Side-chain preferences of an antibody Fv modelled against a GNAT family N-acetyltransferase

The starting design was an antibody Fv whose heavy chain (HC) and light chain (LC) lay across a largely β-stranded surface of the target, a GNAT family N-acetyltransferase from Mycobacteriales. All structures and binding outcomes described here came from computation, not experiment.

Target sequence: MAHTISHDEAGQRYVLTVEGQEAGFAAYTPVEGALDFDHTVVDNKFRGQGLSKPLIAGALDDVRKNNRKIRTSCSAVARFVEKNPEYQDLLAD

Starting design, numbered sequentially along each chain: VH: QVQLVQSGAEVKKPGASVKVSCKAFGYTFTDFAIHWVRQAPGQGLEWVGWILIKNGKTNYAQKFQGRVTMTRDTSISTAYMELSRLRSDDTAVYYCARFNIGRGLNYIWGQGTMVTVSS VL: DIQMTQSPSSVSASVGDRVTIACRASESVGISLNWYQQRPGKAPQLLIYAASFLDSGVPSRFSGSGSGTDFTLTINSLQPEDFATYYCQQSSKDPYTFGGGTKLEIK

In silico complex, binder last:
Amino acid sequence: MAHTISHDEAGQRYVLTVEGQEAGFAAYTPVEGALDFDHTVVDNKFRGQGLSKPLIAGALDDVRKNNRKIRTSCSAVARFVEKNPEYQDLLAD
Amino acid sequence: QVQLVQSGAEVKKPGASVKVSCKAFGYTFTDFAIHWVRQAPGQGLEWVGWILIKNGKTNYAQKFQGRVTMTRDTSISTAYMELSRLRSDDTAVYYCARFNIGRGLNYIWGQGTMVTVSS
Amino acid sequence: DIQMTQSPSSVSASVGDRVTIACRASESVGISLNWYQQRPGKAPQLLIYAASFLDSGVPSRFSGSGSGTDFTLTINSLQPEDFATYYCQQSSKDPYTFGGGTKLEIK
């Protein structure tokens, strides 16, 4: 499934687009020294395709590129980081 | 606690400019964008644009391009919207707002600034 | 710009009624559709974001549904405080355009 992840900074979220259509997003709230990922949504139309993984990975890759830290109030992001240790260095104190 | 406080009402003549201020309290001002939305009397909401406070990047609705300028002064946690070459149909309440679209964090609007354009 | 069309423009209803308000986008906005309530003389207040998620503190009698171009706000069992104007807004693409509003009046 062709997809892209883009950063909507004004909307404070990373957007998943599938074949030209918005399919979900990973939203964050800036907090002291970090981005708190607090809500992850994938449209029902696209659920069951494993799209939350590339969405979260794409978001966290951009966070690393920009030398930022995260918190994981969203359980989907928390579970993703638990299962993918290469992202654990992004966790804020 | 978290709030946006706007400057007071303005009365202007056609052709003049107005600059509305929006002072932020209770959060890290540079972490968010500020959006500007207006509402003419008895009418609906109209998005004017946003400014990313961290770097000053702006995006304006096409209708306002060339007449609106959004700026900020991070030293006093204040955003500004200036609208030039005012017309009578610019009469509206102008709101600043901090949007957080992705989570149910407190959605914060300023109290609004009435701008009246009349001869 | 993505145009947002709300219907109806106004509706009269009684306390306890169920009301449905529609919002249609001129092109797909995915699930990036928000609903606001505005009481006279007040700034708008967020009710629903991402088409169906209630903002903190919003009563469960409010619900939202839809994706793509067609969206619905439903208010079950109207209360006196619900008589206000309701706006949809897309937040998929700049400019983040609003619908024209639906005024909910007491019958």

The HC rested on target Glu9, Ala10, Gln12 and Pro30, with its third loop reaching Thr29 and Asp38. The LC covered target Phe25, His39 and Val41 and hydrogen-bonded through serines to Arg13 and Glu22. Each new design was made from the best so far, termed the template.

The first design, HC Leu105 to Ser with LC Ser32 to Tyr, was strongly disfavored by the calculation. The leucine had rested on target Thr29, and the serine had hydrogen-bonded to target Arg13 and Glu22. The variant could not be placed reliably, so its contacts were unknown.

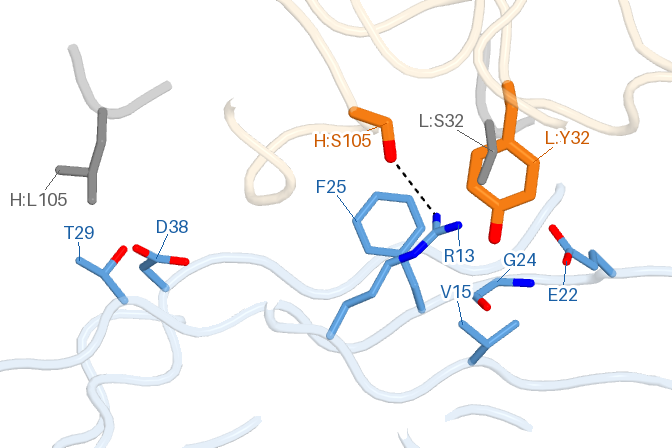
LC Ser32 to Tyr and HC Leu105 to Ser near target Arg13, Glu22 and Thr29, with old side chains gray, new ones orange and target residues blue. Here and below, any dashes link polar atoms that lie close in one sampled model; the discussion ignores those that don't recur across predictions.

Changing HC Leu52 to Ile and LC Ser92 to Gly gave a predicted loss. Isoleucine kept the contacts with target Glu9 and Ala10, whereas glycine, lacking a hydroxyl, gave up the hydrogen bond to target Glu22. That may have outweighed a new salt bridge between HC Arg103 and target Asp36.

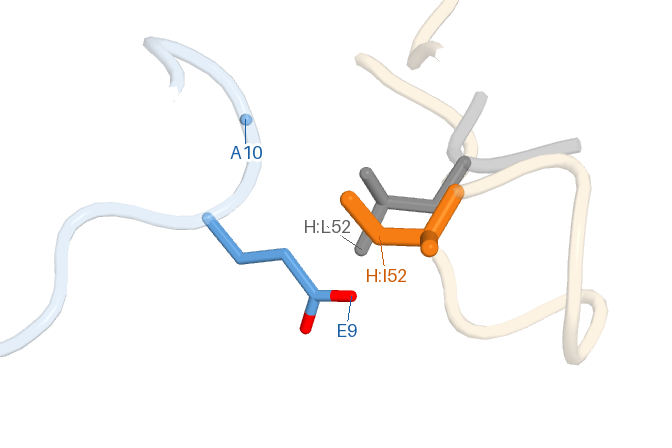
HC Leu52 to Ile beside target Glu9 and Ala10.

With HC Phe32 to Ile and LC Ser92 to Arg, the modelled interface deteriorated sharply. The replacements removed a ring lying against target Gln12 and Pro30 and a hydroxyl bonded to target Glu22, but no dependable model emerged to explain the result.

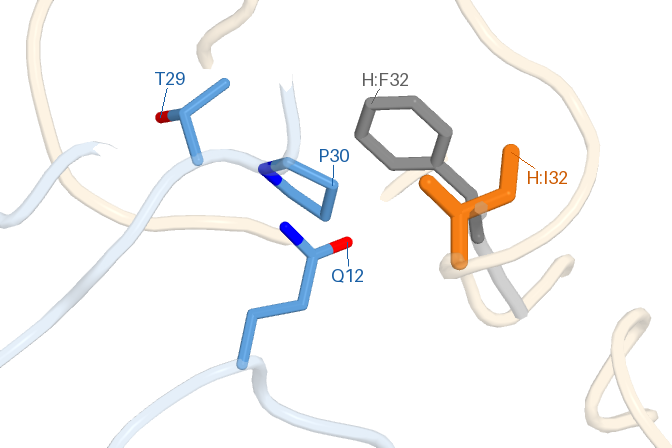
HC Phe32 to Ile near target Gln12, Thr29 and Pro30.

The design combining LC Ser32 to Thr and LC Ser92 to Arg was predicted to bind more weakly. Threonine retained the hydrogen bond to target Glu22 but now merely leaned on target Arg13, while the new arginine only grazed Glu22. The polar network around this charged pair had apparently thinned.

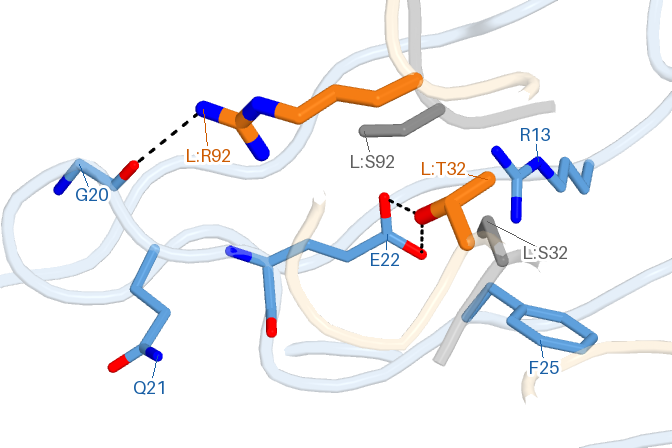
LC Ser32 to Thr and LC Ser92 to Arg around target Arg13 and Glu22.

HC Ala33 to Val with LC Tyr49 to His produced a better predicted binder, which became the template. Valine offered more nonpolar surface at the existing contact with target Ala10, although HC Leu52 lost touch with that residue. In the LC framework, histidine added a hydrogen bond to target His39, against which tyrosine had only packed. Either replacement could have been responsible.

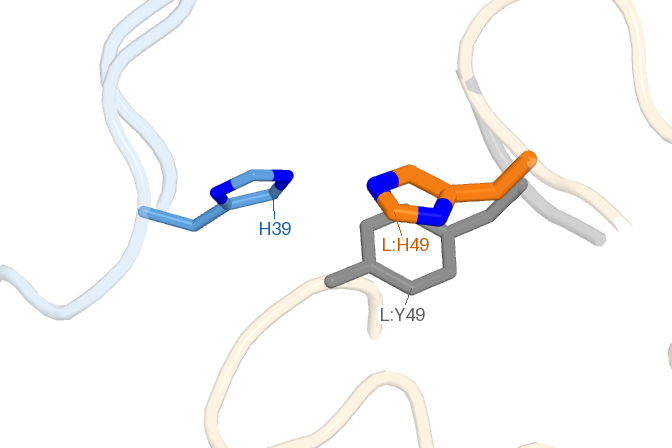
LC Tyr49 to His beside target His39.

Replacing HC Leu52 with Thr and LC Ser32 with Tyr brought a large predicted loss. The leucine had contacted target Glu9, and the serine target Arg13 and Glu22. Neither design carrying this tyrosine yielded a trustworthy placement, suggesting that the ring was too bulky for the site.

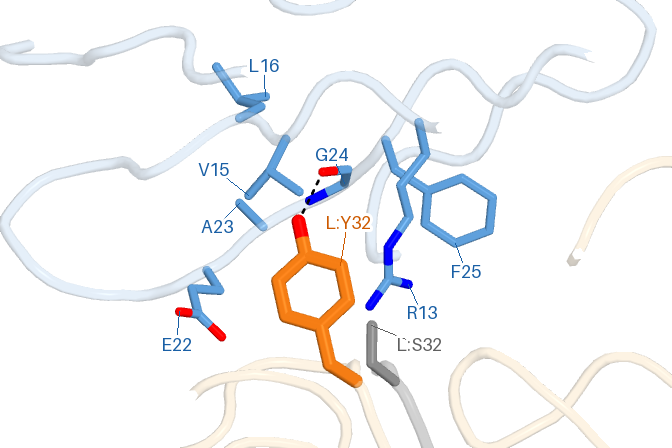
LC Ser32 to Tyr among target Arg13, Glu22 and Phe25.

With HC Leu52 to Ile and HC Asn100 to His, the modelled interface improved greatly, and both replacements entered the template. In the third HC loop, asparagine had hydrogen-bonded to target Thr29; histidine, whose flat ring can donate and accept hydrogen bonds, bonded to and packed against both Gln12 and Thr29. In the second loop, isoleucine restored contact with target Ala10, and HC Asn55 gained a hydrogen bond to target Glu9. The same isoleucine had appeared in a disfavored design, but neither pairing isolated its effect.

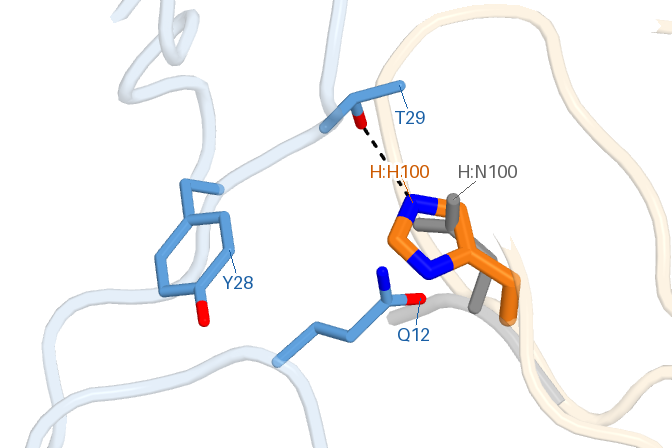
HC Asn100 to His near target Gln12, Tyr28 and Thr29.

HC Trp50 to Tyr with LC Ser92 to Arg made a much poorer predicted binder. The smaller ring still met target Ala10, and arginine exchanged the serine's hydrogen bond for a salt bridge with target Glu22. These contacts did not explain the decline.

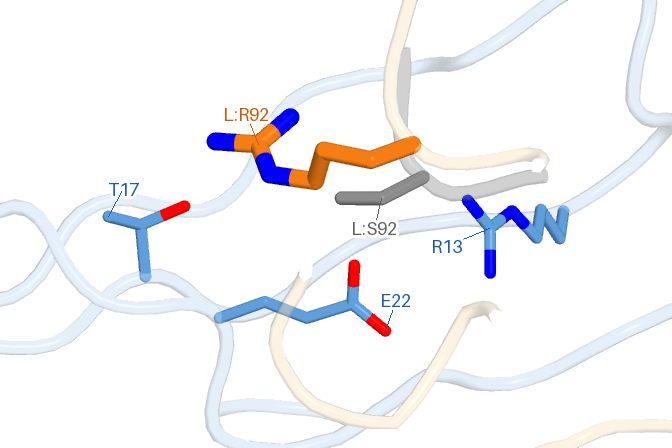
LC Ser92 to Arg near target Arg13 and Glu22.

The design carrying HC Ile52 to Leu and HC His100 to Gly was heavily disfavored by the calculation. Glycine kept none of histidine's hold on target Gln12 and Thr29, and leucine reached target Glu9 but not Ala10. Hydrogen bonds from HC Asn55 and HC Arg103 also disappeared, and a new salt bridge between HC Lys54 and Glu9 evidently did not compensate.

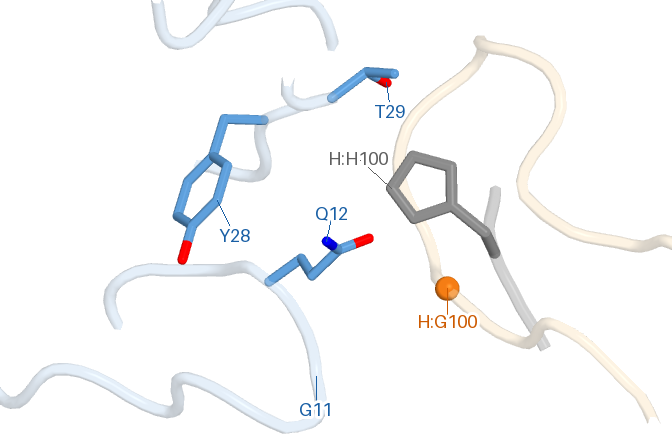
HC His100 to Gly near target Gln12 and Thr29.

After LC Phe53 to Leu and LC Ser92 to Arg, the Fv was predicted to bind far more weakly. Phenylalanine, in the second LC loop, had spanned target His39 and Val41, whereas leucine touched only Val41. Arginine again paired with target Glu22, so the lost aromatic contact, the arginine's bulk or both may have been costly.

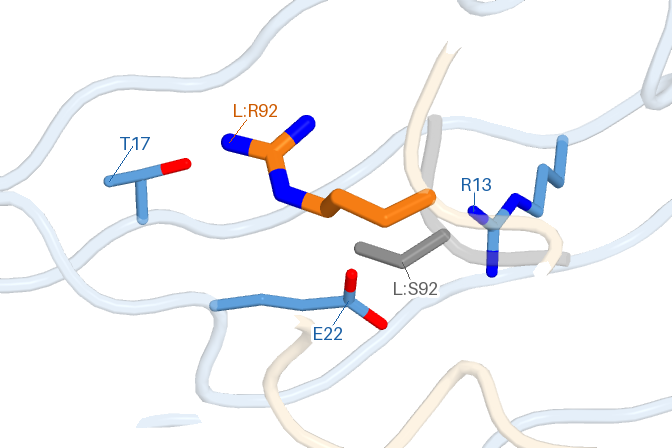
LC Ser92 to Arg with target Arg13, Thr17 and Glu22.

Pairing HC Ile52 to Leu with LC Ser92 to His led to a predicted loss. Histidine preserved the hydrogen bond to target Glu22. The return to leucine, however, again coincided with loss of the target Ala10 contact and of the bond from HC Asn55 to target Glu9, hinting that branching near the backbone helped isoleucine seat this loop.

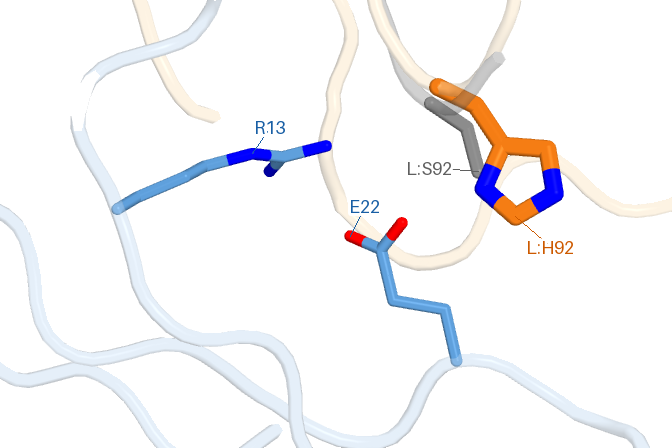
LC Ser92 to His beside target Arg13 and Glu22.

HC His100 to Tyr and LC Ser91 to Thr caused the modelled interface to deteriorate markedly. Threonine kept the backbone hydrogen bond to target Arg13. Tyrosine bonded to target Thr29 and the Tyr28 backbone, but only packed against Gln12, where histidine had also hydrogen-bonded. A broader footprint was thus no guarantee of a predicted gain.

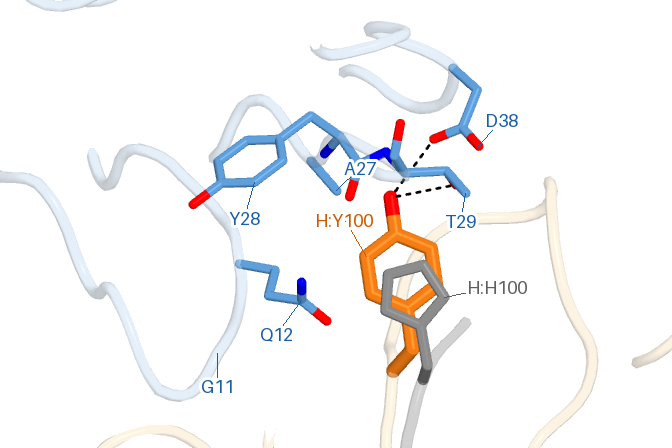
HC His100 to Tyr among target Gln12, Tyr28 and Thr29.

The combination of HC Phe32 to Asn and HC Asn55 to Ile was a far poorer predicted binder. The ring that had rested on target Thr29 gave way to a small amide that scarcely reached target Gln12, and the nonpolar isoleucine side chain could not hydrogen-bond to target Glu9. Each site plausibly lost the chemistry that suited it.

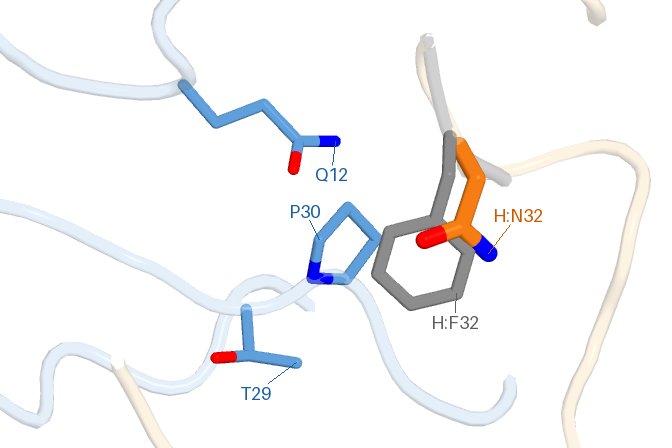
HC Phe32 to Asn near target Gln12, Thr29 and Pro30.

HC His100 to Thr with HC Arg103 to Leu was disfavored by the calculation. Leucine maintained arginine's packing and backbone hydrogen bond with target Asp38. The short threonine lost target Thr29 and only brushed Gln12, making it the likelier cause.

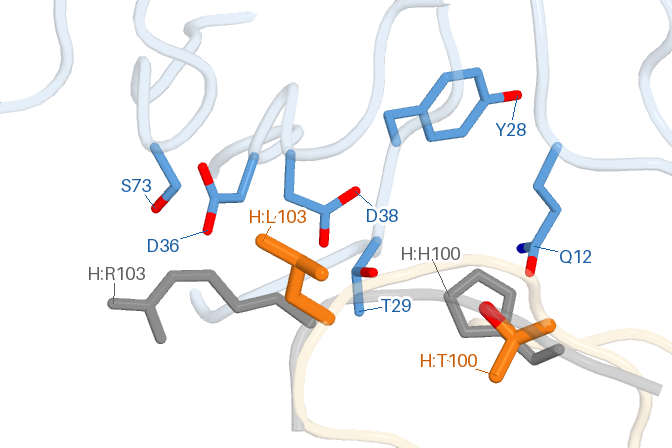
HC Arg103 to Leu and HC His100 to Thr near target Gln12, Thr29 and Asp38.

Changing HC His100 to Gln and LC Ser32 to Gln resulted in a large predicted loss. The HC glutamine bonded to target Gln12 and the Tyr28 backbone but released Thr29, while the second HC loop lost contacts with target Glu9 and Ala10. The LC glutamine kept the serine's hydrogen bonds and added packing that extended to target Phe25, though its length may have carried a cost.

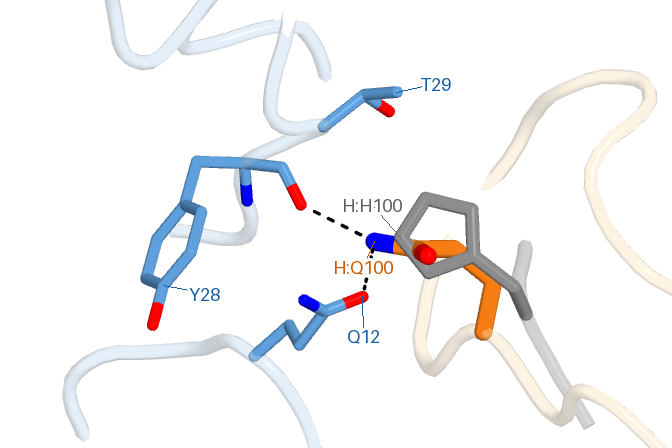
HC His100 to Gln beside target Gln12, Tyr28 and Thr29.

The best design overall therefore carried HC Ala33 to Val, HC Leu52 to Ile, HC Asn100 to His and LC Tyr49 to His. Its interface was modelled with confidence, and it was predicted to bind much more tightly than the starting Fv.

Final design: VH: QVQLVQSGAEVKKPGASVKVSCKAFGYTFTDFVIHWVRQAPGQGLEWVGWIIIKNGKTNYAQKFQGRVTMTRDTSISTAYMELSRLRSDDTAVYYCARFHIGRGLNYIWGQGTMVTVSS VL: DIQMTQSPSSVSASVGDRVTIACRASESVGISLNWYQQRPGKAPQLLIHAASFLDSGVPSRFSGSGSGTDFTLTINSLQPEDFATYYCQQSSKDPYTFGGGTKLEIK

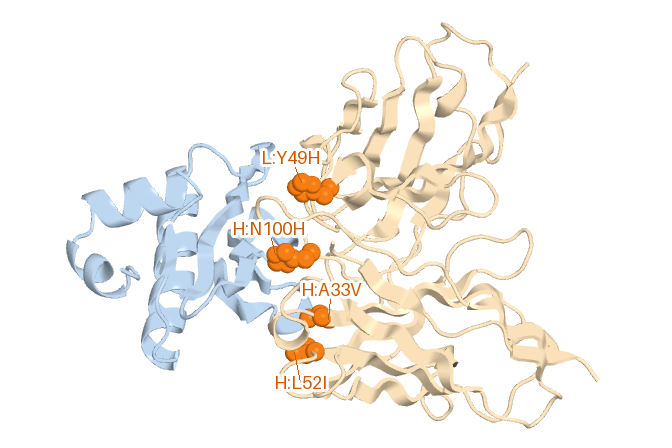
The whole final complex, with the target pale blue, the binder pale orange and side chains that differ from the start as orange spheres.

Because replacements came in pairs, the preferences of single positions remained inferences. On the HC, the predictions favored histidine at 100, the only residue tried there that hydrogen-bonded to both target Gln12 and Thr29, with aromatic Phe32 nearby. They also favored branched, nonpolar HC Val33 and Ile52 alongside Trp50 around target Ala10, and polar HC Asn55 facing target Glu9. On the LC, they favored His49 and Phe53 against target His39, and small serines at 32, 91 and 92 beside target Arg13 and Glu22. They argued against shrinking the aromatic residues at HC 32, HC 50 and LC 53, exchanging HC His100, or enlarging those serines, even where a salt bridge resulted.